# Antibody Fv design against a Dyadobacter lysozyme inhibitor domain protein

A tryptophan in a target loop is the most distinctive residue of this site, and both chains of the starting antibody pack against it. The target is a C-type lysozyme inhibitor domain-containing protein from Dyadobacter, of which the sequence may cover only one domain.

Target sequence: MTARLLAFELTFCIAASLHGCSKNEPAVMCTEEFRSVTLLVPGDSLTTAYTVRLSNSDTIRYSQRWGLGGNHYIVLDDSYQPKLSGGVDNFRFIGTRAGQVVVSEDYVIKADQCHIEKISGKTEL

Starting Fv: VH: QITLKESGPTLVKPTQTLTLTCTFSGFSLSSSDMGVSWIRQPPGKALEWLASIFREDYTKYNPSLKSRLTVTKDTSKNQVVLTMTNMDPVDTATYYCARMLRNYFNYWGQGTLVTVSS VL: DIQMTQSPSSLSTSVGDRVTITCRASQDVEIEVAWYQQKPGKAPKLLIYDASNLHSGVASRFSGSGSGTDFTFTISSLQPEDVATYFCQQTEEPPLTFGQGTKLEIK

Modelled complex:
């Protein structure tokens, strides 16, 4: 159980790493679900809407005018999953009317290898 | 597993109304920003977007065809129905339904060829 | 309406070659462009959205770039199974419009 076993275990790990590096791994099979985090904002339409990833100031903007009914806005969707994969971060949704910020809502969102998931944040105001 | 399938008549006469049904599975129109769209492709020609329907009966129509199109849904059956009035031979095309995500189409049915002739 | 003009209309090249197809929008669409592959007798398949993002399950030899009005679709090394017609689509505003297509064949 001495240095010889440690050397054997290290050799096995190196061989296993070489097998994992030989590449044609099938990627994790993701469902074809496309997840979205949305917010219902009552009242007049927002003139601008965007989301900021607070850790790095990355700004995310969607075509919010259609594809959704009424006063629903996308905070973040699975198009962002590759940039967040395996992580969790804080996001802020900003909405304006005529140049004035009227919505500022914070979200905690994580991603696995396939999809995003809202950990916290409002679904409606 | 997301699937969509078009059904309806494959032959209609000029002036008749076409009714096509899209039956889909693996997603719902009641709970997201997804829609179902109708797109057609005349033989050998480009795709043409016709209409989209979303949750809460929110709908969008191609303005050039709006007066002839109606799209409805039955969320309990996972079905979307296209109605197109006053069919003409130039409307001969393969008609597809597709899942619309934001403004692009990530899953398509196999399509159904509709021929309009006397 | 936003017009999408593809170039070339057809292309014949060899397995292993780099393929480049361009699409021009008649007005600024930012990054609101998708690319589709359509094989004979089949429905289109989404390859790329938001000008450059690969759709799930799409091979890495496919790529897209561009913003504004000029967009490029690339196959880095043509494979036999890539014989198809390719379409761009603007996703900026209704009516959603498609390019006329580029027919890709192997010599």

Nothing here is measured in a lab: the structures are predicted, and each effect is judged from the computed interface. Binder residues are marked heavy or light, and numbering runs sequentially along each chain rather than following an antibody scheme. The starting Fv is the first running best.

1. Heavy L101D replaces a CDR-H3 leucine that rests on target F34, and light Y49T replaces a framework tyrosine lying against target S79. The predicted effect is strongly negative, and the starting Fv is retained. No reliable binding arrangement emerges. A carboxylate is probably a poor partner for the phenylalanine ring, although losing the tyrosine may also matter.

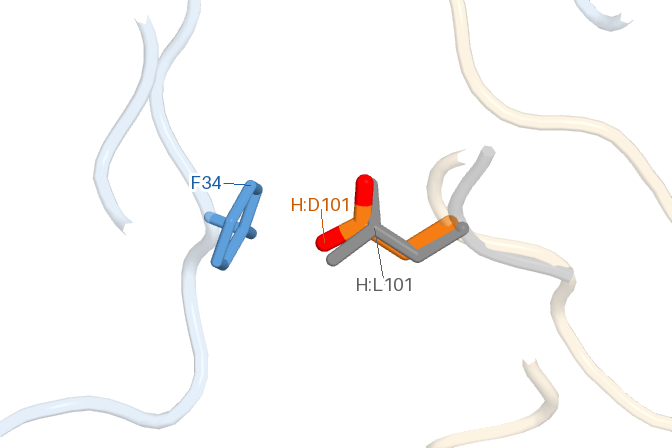
Heavy L101D laid onto the earlier design's pose near target F34, with the old side chain gray, the new one orange and the target blue. Here and below, any dashes link polar atoms that lie close in one sampled model; some don't hold up in repeat predictions, and the text doesn't count them.

2. Heavy R99T and heavy Y104D alter two CDR-H3 residues that graze target F34, the arginine also brushing target E32. Predicted affinity decreases, and both are dropped. The Fv cannot be placed with confidence. Such faint contacts explain little, so the original residues may instead support the shape of their loop.

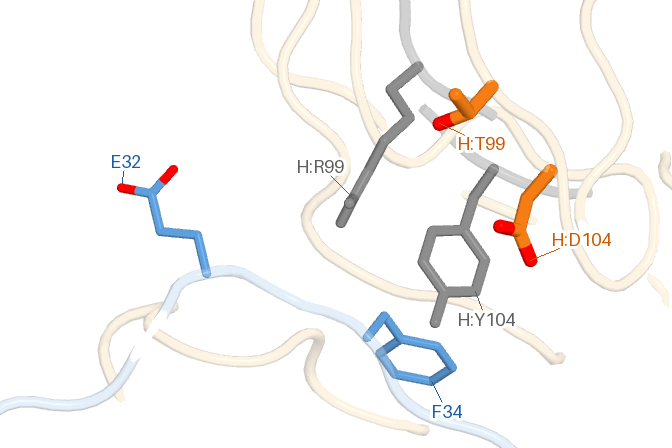
Heavy R99T and heavy Y104D with target E32 and F34.

3. This design combines heavy Y58T, heavy R102S and light Y49F. In CDR-H2, heavy Y58 covers target L68 and G69. In CDR-H3, heavy R102 lies along target Y62 and I74 and forms a salt bridge with target D77, while light Y49 meets target S79. The design comes out far behind in the prediction and is discarded. Its placement is uncertain, plausibly because two large contact residues become small ones.

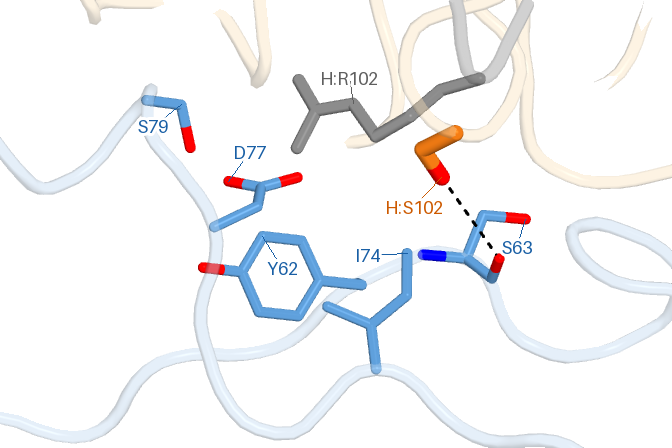
Heavy R102S with target Y62, S63, I74, D77 and S79.

4. Heavy F54Y and heavy Y58S change CDR-H2 residues touching target G67 and target L68 and G69, respectively. Heavy N103Y replaces a CDR-H3 asparagine that packs against target W66 and hydrogen-bonds to it. The set is predicted to be deleterious and is not kept. There is no dependable pose to inspect, but crowding of the tryptophan or lost packing beside it could be responsible.

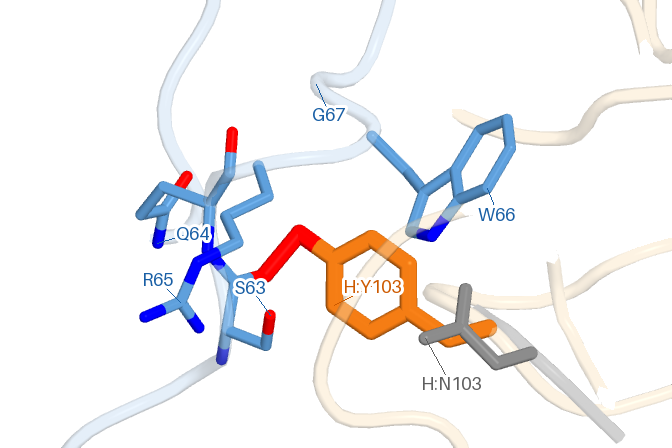
Heavy N103Y with the target loop from S63 to G67.

5. Heavy D33L removes a CDR-H1 aspartate that hydrogen-bonds to target S36 but sits near the like charge of target D77. Heavy Y104H changes the ring that grazes target F34. The pair is predicted to be neutral, so the running best stands. The leucine packs against target S36, L68 and I74, and the histidine has no steady partner. New packing and relief of repulsion may roughly offset the lost hydrogen bond.

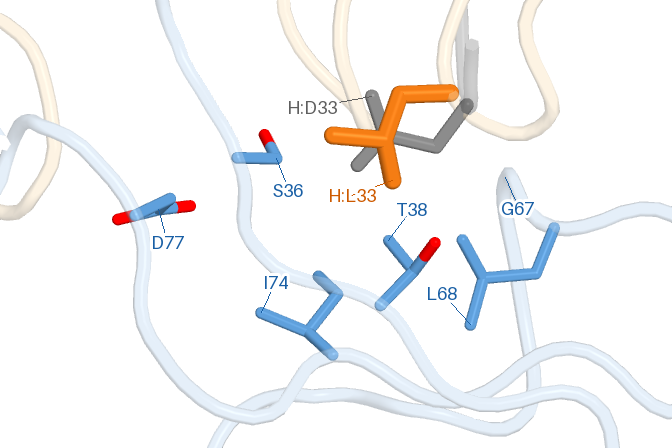
Heavy D33L with target residues including S36, L68, I74 and D77.

6. Heavy F54Y adds a hydroxyl to the ring on target G67, and heavy M100L replaces a CDR-H3 methionine on target W66. Predicted affinity stays about level, and neither is adopted. The tyrosine reaches target L68, while the leucine makes no steady contact, and heavy K60 and light L96 lose their packing on target W66. Some loosening around the tryptophan is apparently tolerated or compensated.

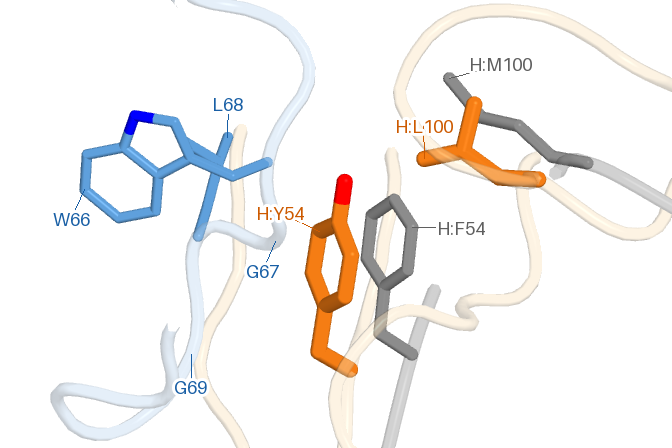
Heavy F54Y and heavy M100L with target W66, G67, L68 and G69.

7. Heavy D33W replaces the hydrogen-bond partner of target S36, and heavy K60L replaces a CDR-H2 lysine lying against target W66. The prediction is essentially a tie, leaving the running best unchanged. The new tryptophan spreads over target S36, T38, L68 and I74, and the leucine still meets target W66. However, packing lapses between heavy R55 and target H72 and between heavy Y107 and target E32, perhaps cancelling any gain.

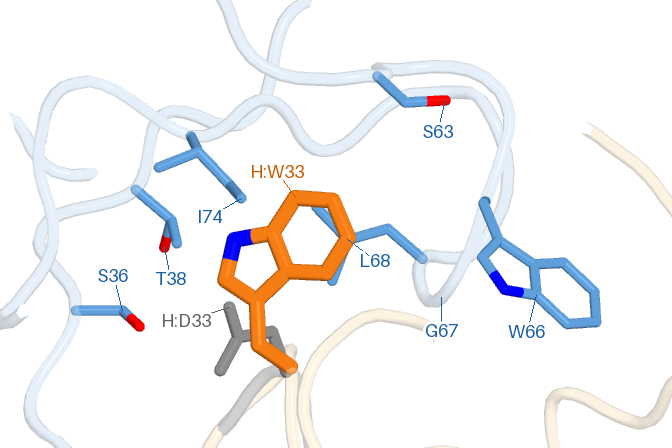
Heavy D33W with target residues including S36, T38, L68 and I74.

8. Heavy R55H shortens the CDR-H2 residue touching target H72, and light Y49L removes the ring beside target S79. The predicted effect is negative, and both are set aside. Without a trustworthy pose, the cause is unclear. Threonine, phenylalanine and leucine at light 49 all appear in losing designs, which suggests a preference for tyrosine, although none is tested alone.

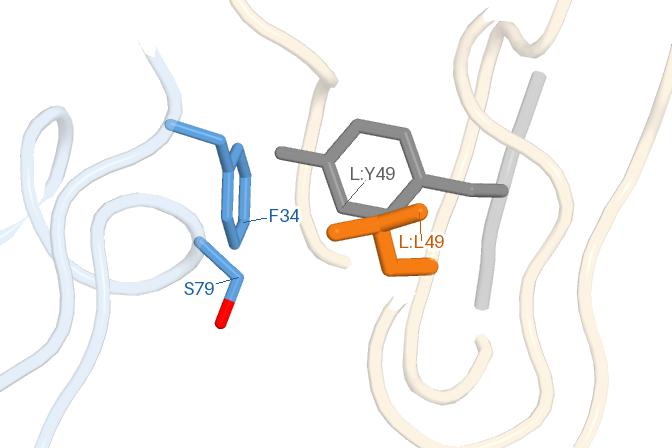
Light Y49L with target F34 and S79.

9. Heavy Y107R replaces a CDR-H3 tyrosine that packs against and hydrogen-bonds to target E32. Light E32F replaces a CDR-L1 glutamate that only skims target S63. Predicted affinity increases greatly, and this design becomes the running best. The phenylalanine settles against target Y62 and S63, light E92 gains a hydrogen bond to target S63, and light E93 packs against target R65. The new arginine has no steady contact here, so aromatic packing by the light chain is the likelier explanation, though the replacements are not separated.

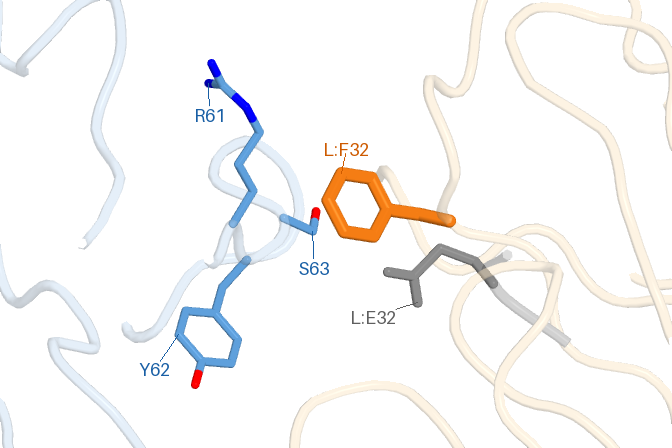
Light E32F with target R61, Y62 and S63.

10. Heavy F54Y, heavy K60S and light F32R come together. In the running best, heavy F54 brushes target W66, heavy K60 packs against it and hydrogen-bonds to the backbone of target W66 and G67, and light F32 covers target Y62 and S63. The design comes out behind in the prediction and is dropped. The Fv shifts: the tyrosine touches target G67, the serine has no steady contact, and the arginine reaches target W66 and the backbone of target R61. Losing the lysine's hydrogen bonds and the packing on target Y62 probably outweighs these new contacts.

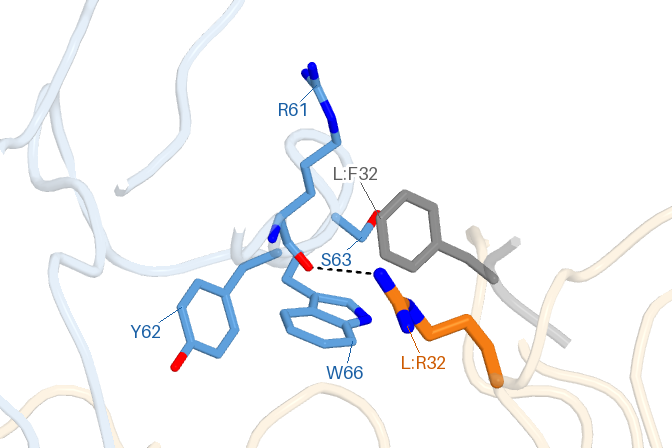
Light F32R with target R61, Y62, S63 and W66.

11. Light E30D and light E92D each shorten an acidic side chain by one carbon. Light E30, in CDR-L1, has no stable contact. Light E92, in CDR-L3, packs against and forms a salt bridge with target R65, and hydrogen-bonds to target S63 and the backbone of target W66. The pair is predicted to be beneficial and joins the running best. Light D30 forms a salt bridge with target R61, while light D92 keeps the polar contacts but gives up the packing. The shorter acids may sit better against this arginine-bearing loop.

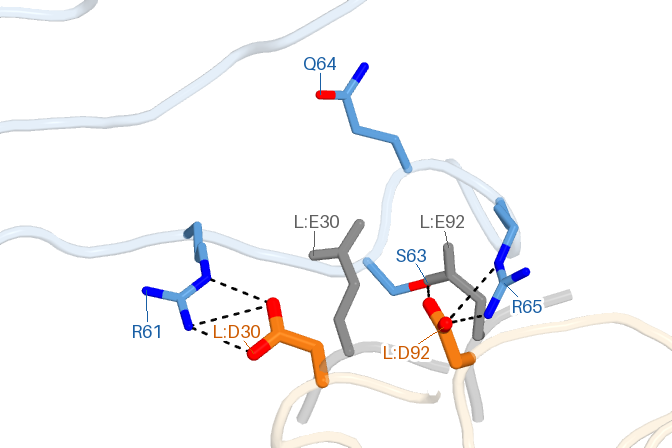
Light E30D and light E92D with target R61, S63, Q64 and R65.

12. The replacements are heavy S32W, heavy R102Y and light D28E. Heavy S32, in CDR-H1, grazes target T38 and L68. Heavy R102 contacts target Y62, W66, I74, D77 and S79, and the backbone of light D28, in CDR-L1, hydrogen-bonds to target R65. The predicted effect is neutral, and none is carried forward. The tryptophan packs against and hydrogen-bonds to target H72, and the glutamate keeps the backbone bond. The tyrosine loses the salt bridge but covers target Y62, S63, W66, L68 and I74, suggesting that broader packing can compensate for the charge pair.

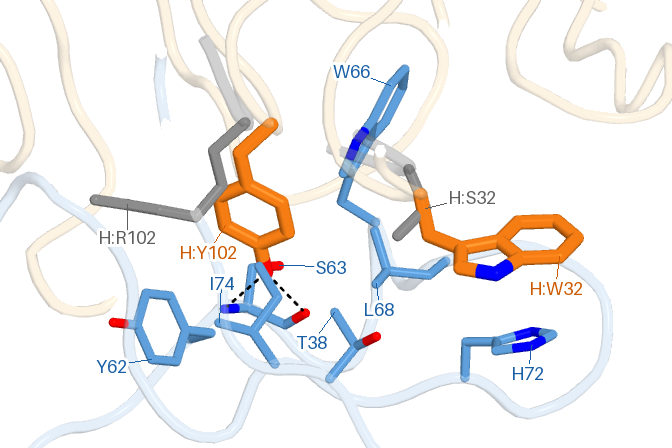
Heavy R102Y and heavy S32W with target residues including Y62, W66, L68, H72 and I74.

13. Heavy S32L, heavy D33V and heavy F54Y are combined. The serine scarcely reaches target T38 and L68, and the phenylalanine rests on target W66. The aspartate touches target F34 and I74 and hydrogen-bonds to target S36, close to target D77. Predicted affinity increases, and all three enter the running best. The leucine packs against target T38 and H72, the valine covers target F34, S36, L68 and I74, and the tyrosine adds a hydrogen bond to target W66. Nonpolar side chains plausibly suit this largely hydrophobic patch, but no single replacement can be credited.

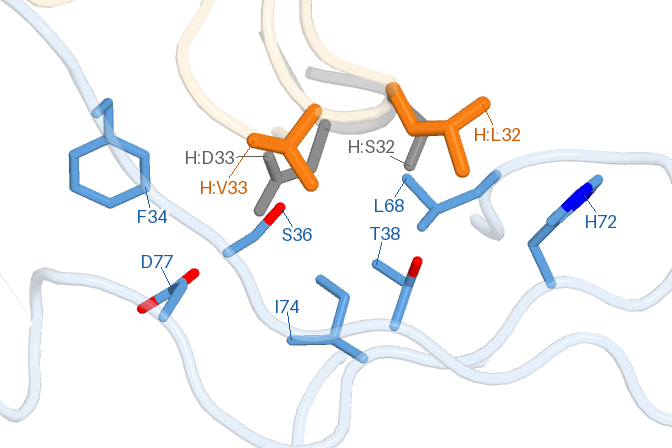
Heavy S32L and heavy D33V with target F34, S36, T38, L68, H72, I74 and D77.

14. Heavy G26N replaces a CDR-H1 glycine in faint contact with target E32, and heavy L32Y replaces the leucine on target T38 and H72. The pair is predicted to be strongly deleterious and is discarded. Neither new residue holds a contact, the Fv shifts, and heavy V33 leaves target S36 and I74. Bulk alone is an unlikely cause, since design 12 tolerates tryptophan at heavy 32. Losing the flexible glycine may distort the loop.

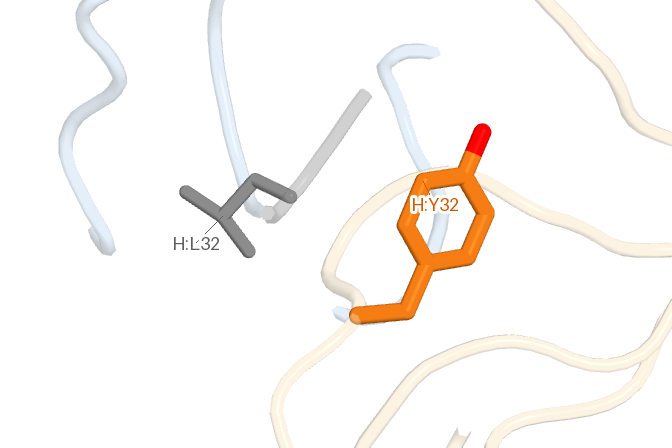
Heavy L32Y, with the earlier binder laid onto the new pose and no target residues drawn.

15. Heavy R99G removes a hydrogen-bond partner of the target E32 backbone. Heavy R102S trims the arginine that spans target Y62 and I74 and bonds to target D77 and S79. Predicted affinity decreases sharply, so the running best stands. The glycine has no steady contact, the serine only skims the target, and heavy L32 loses target T38 and H72. As in design 3, serine may be too small for a space that arginine or tyrosine fills, though the glycine could also loosen CDR-H3.

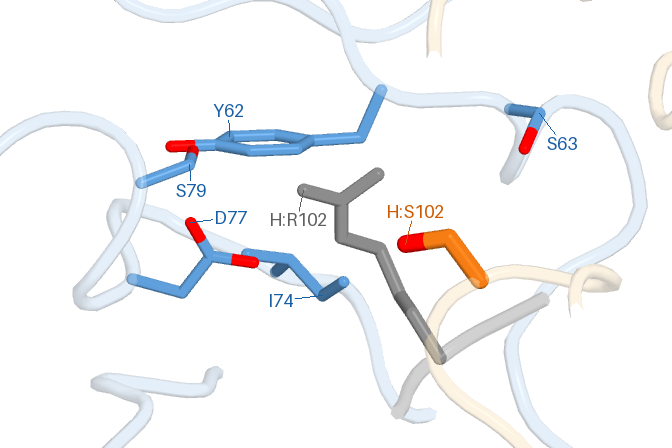
Heavy R102S with target Y62, S63, I74, D77 and S79.

Design 13 is the overall best, far ahead of the starting Fv in the prediction and with a confidently modelled interface. It carries heavy S32L, D33V, F54Y and Y107R, plus light E30D, E32F and E92D. In this complex, heavy R107 forms a salt bridge with target E32.

Final Fv: VH: QITLKESGPTLVKPTQTLTLTCTFSGFSLSSLVMGVSWIRQPPGKALEWLASIYREDYTKYNPSLKSRLTVTKDTSKNQVVLTMTNMDPVDTATYYCARMLRNYFNRWGQGTLVTVSS VL: DIQMTQSPSSLSTSVGDRVTITCRASQDVDIFVAWYQQKPGKAPKLLIYDASNLHSGVASRFSGSGSGTDFTFTISSLQPEDVATYFCQQTDEPPLTFGQGTKLEIK

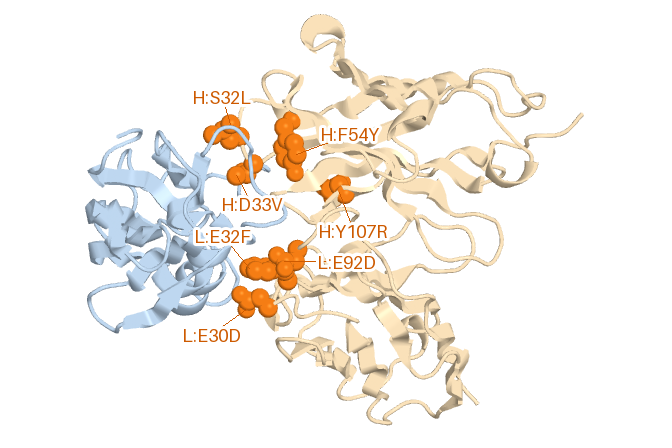
The whole final complex, with the target pale blue, the binder pale orange and side chains that differ from the start as orange spheres.

The predictions favor a binder that encloses target W66, using heavy W49, Y54, K60, M100 and N103 with light P94 and L96. Along the same target loop, they favor an aromatic ring at light 32 against target Y62, and short acids at light 30 and 92 facing target R61 and R65. The patch around target F34, H72 and I74 appears to suit aliphatic residues at heavy 32, 33 and 101, together with a large side chain at heavy 102, where arginine also pairs with target D77.

They disfavor serine at heavy 102, an acid at heavy 101, small residues at heavy 58, 60 or 99, arginine at light 32, replacement of light Y49, and heavy G26N combined with heavy L32Y. Every design changes several residues at once, so each of these preferences is an inference from combinations.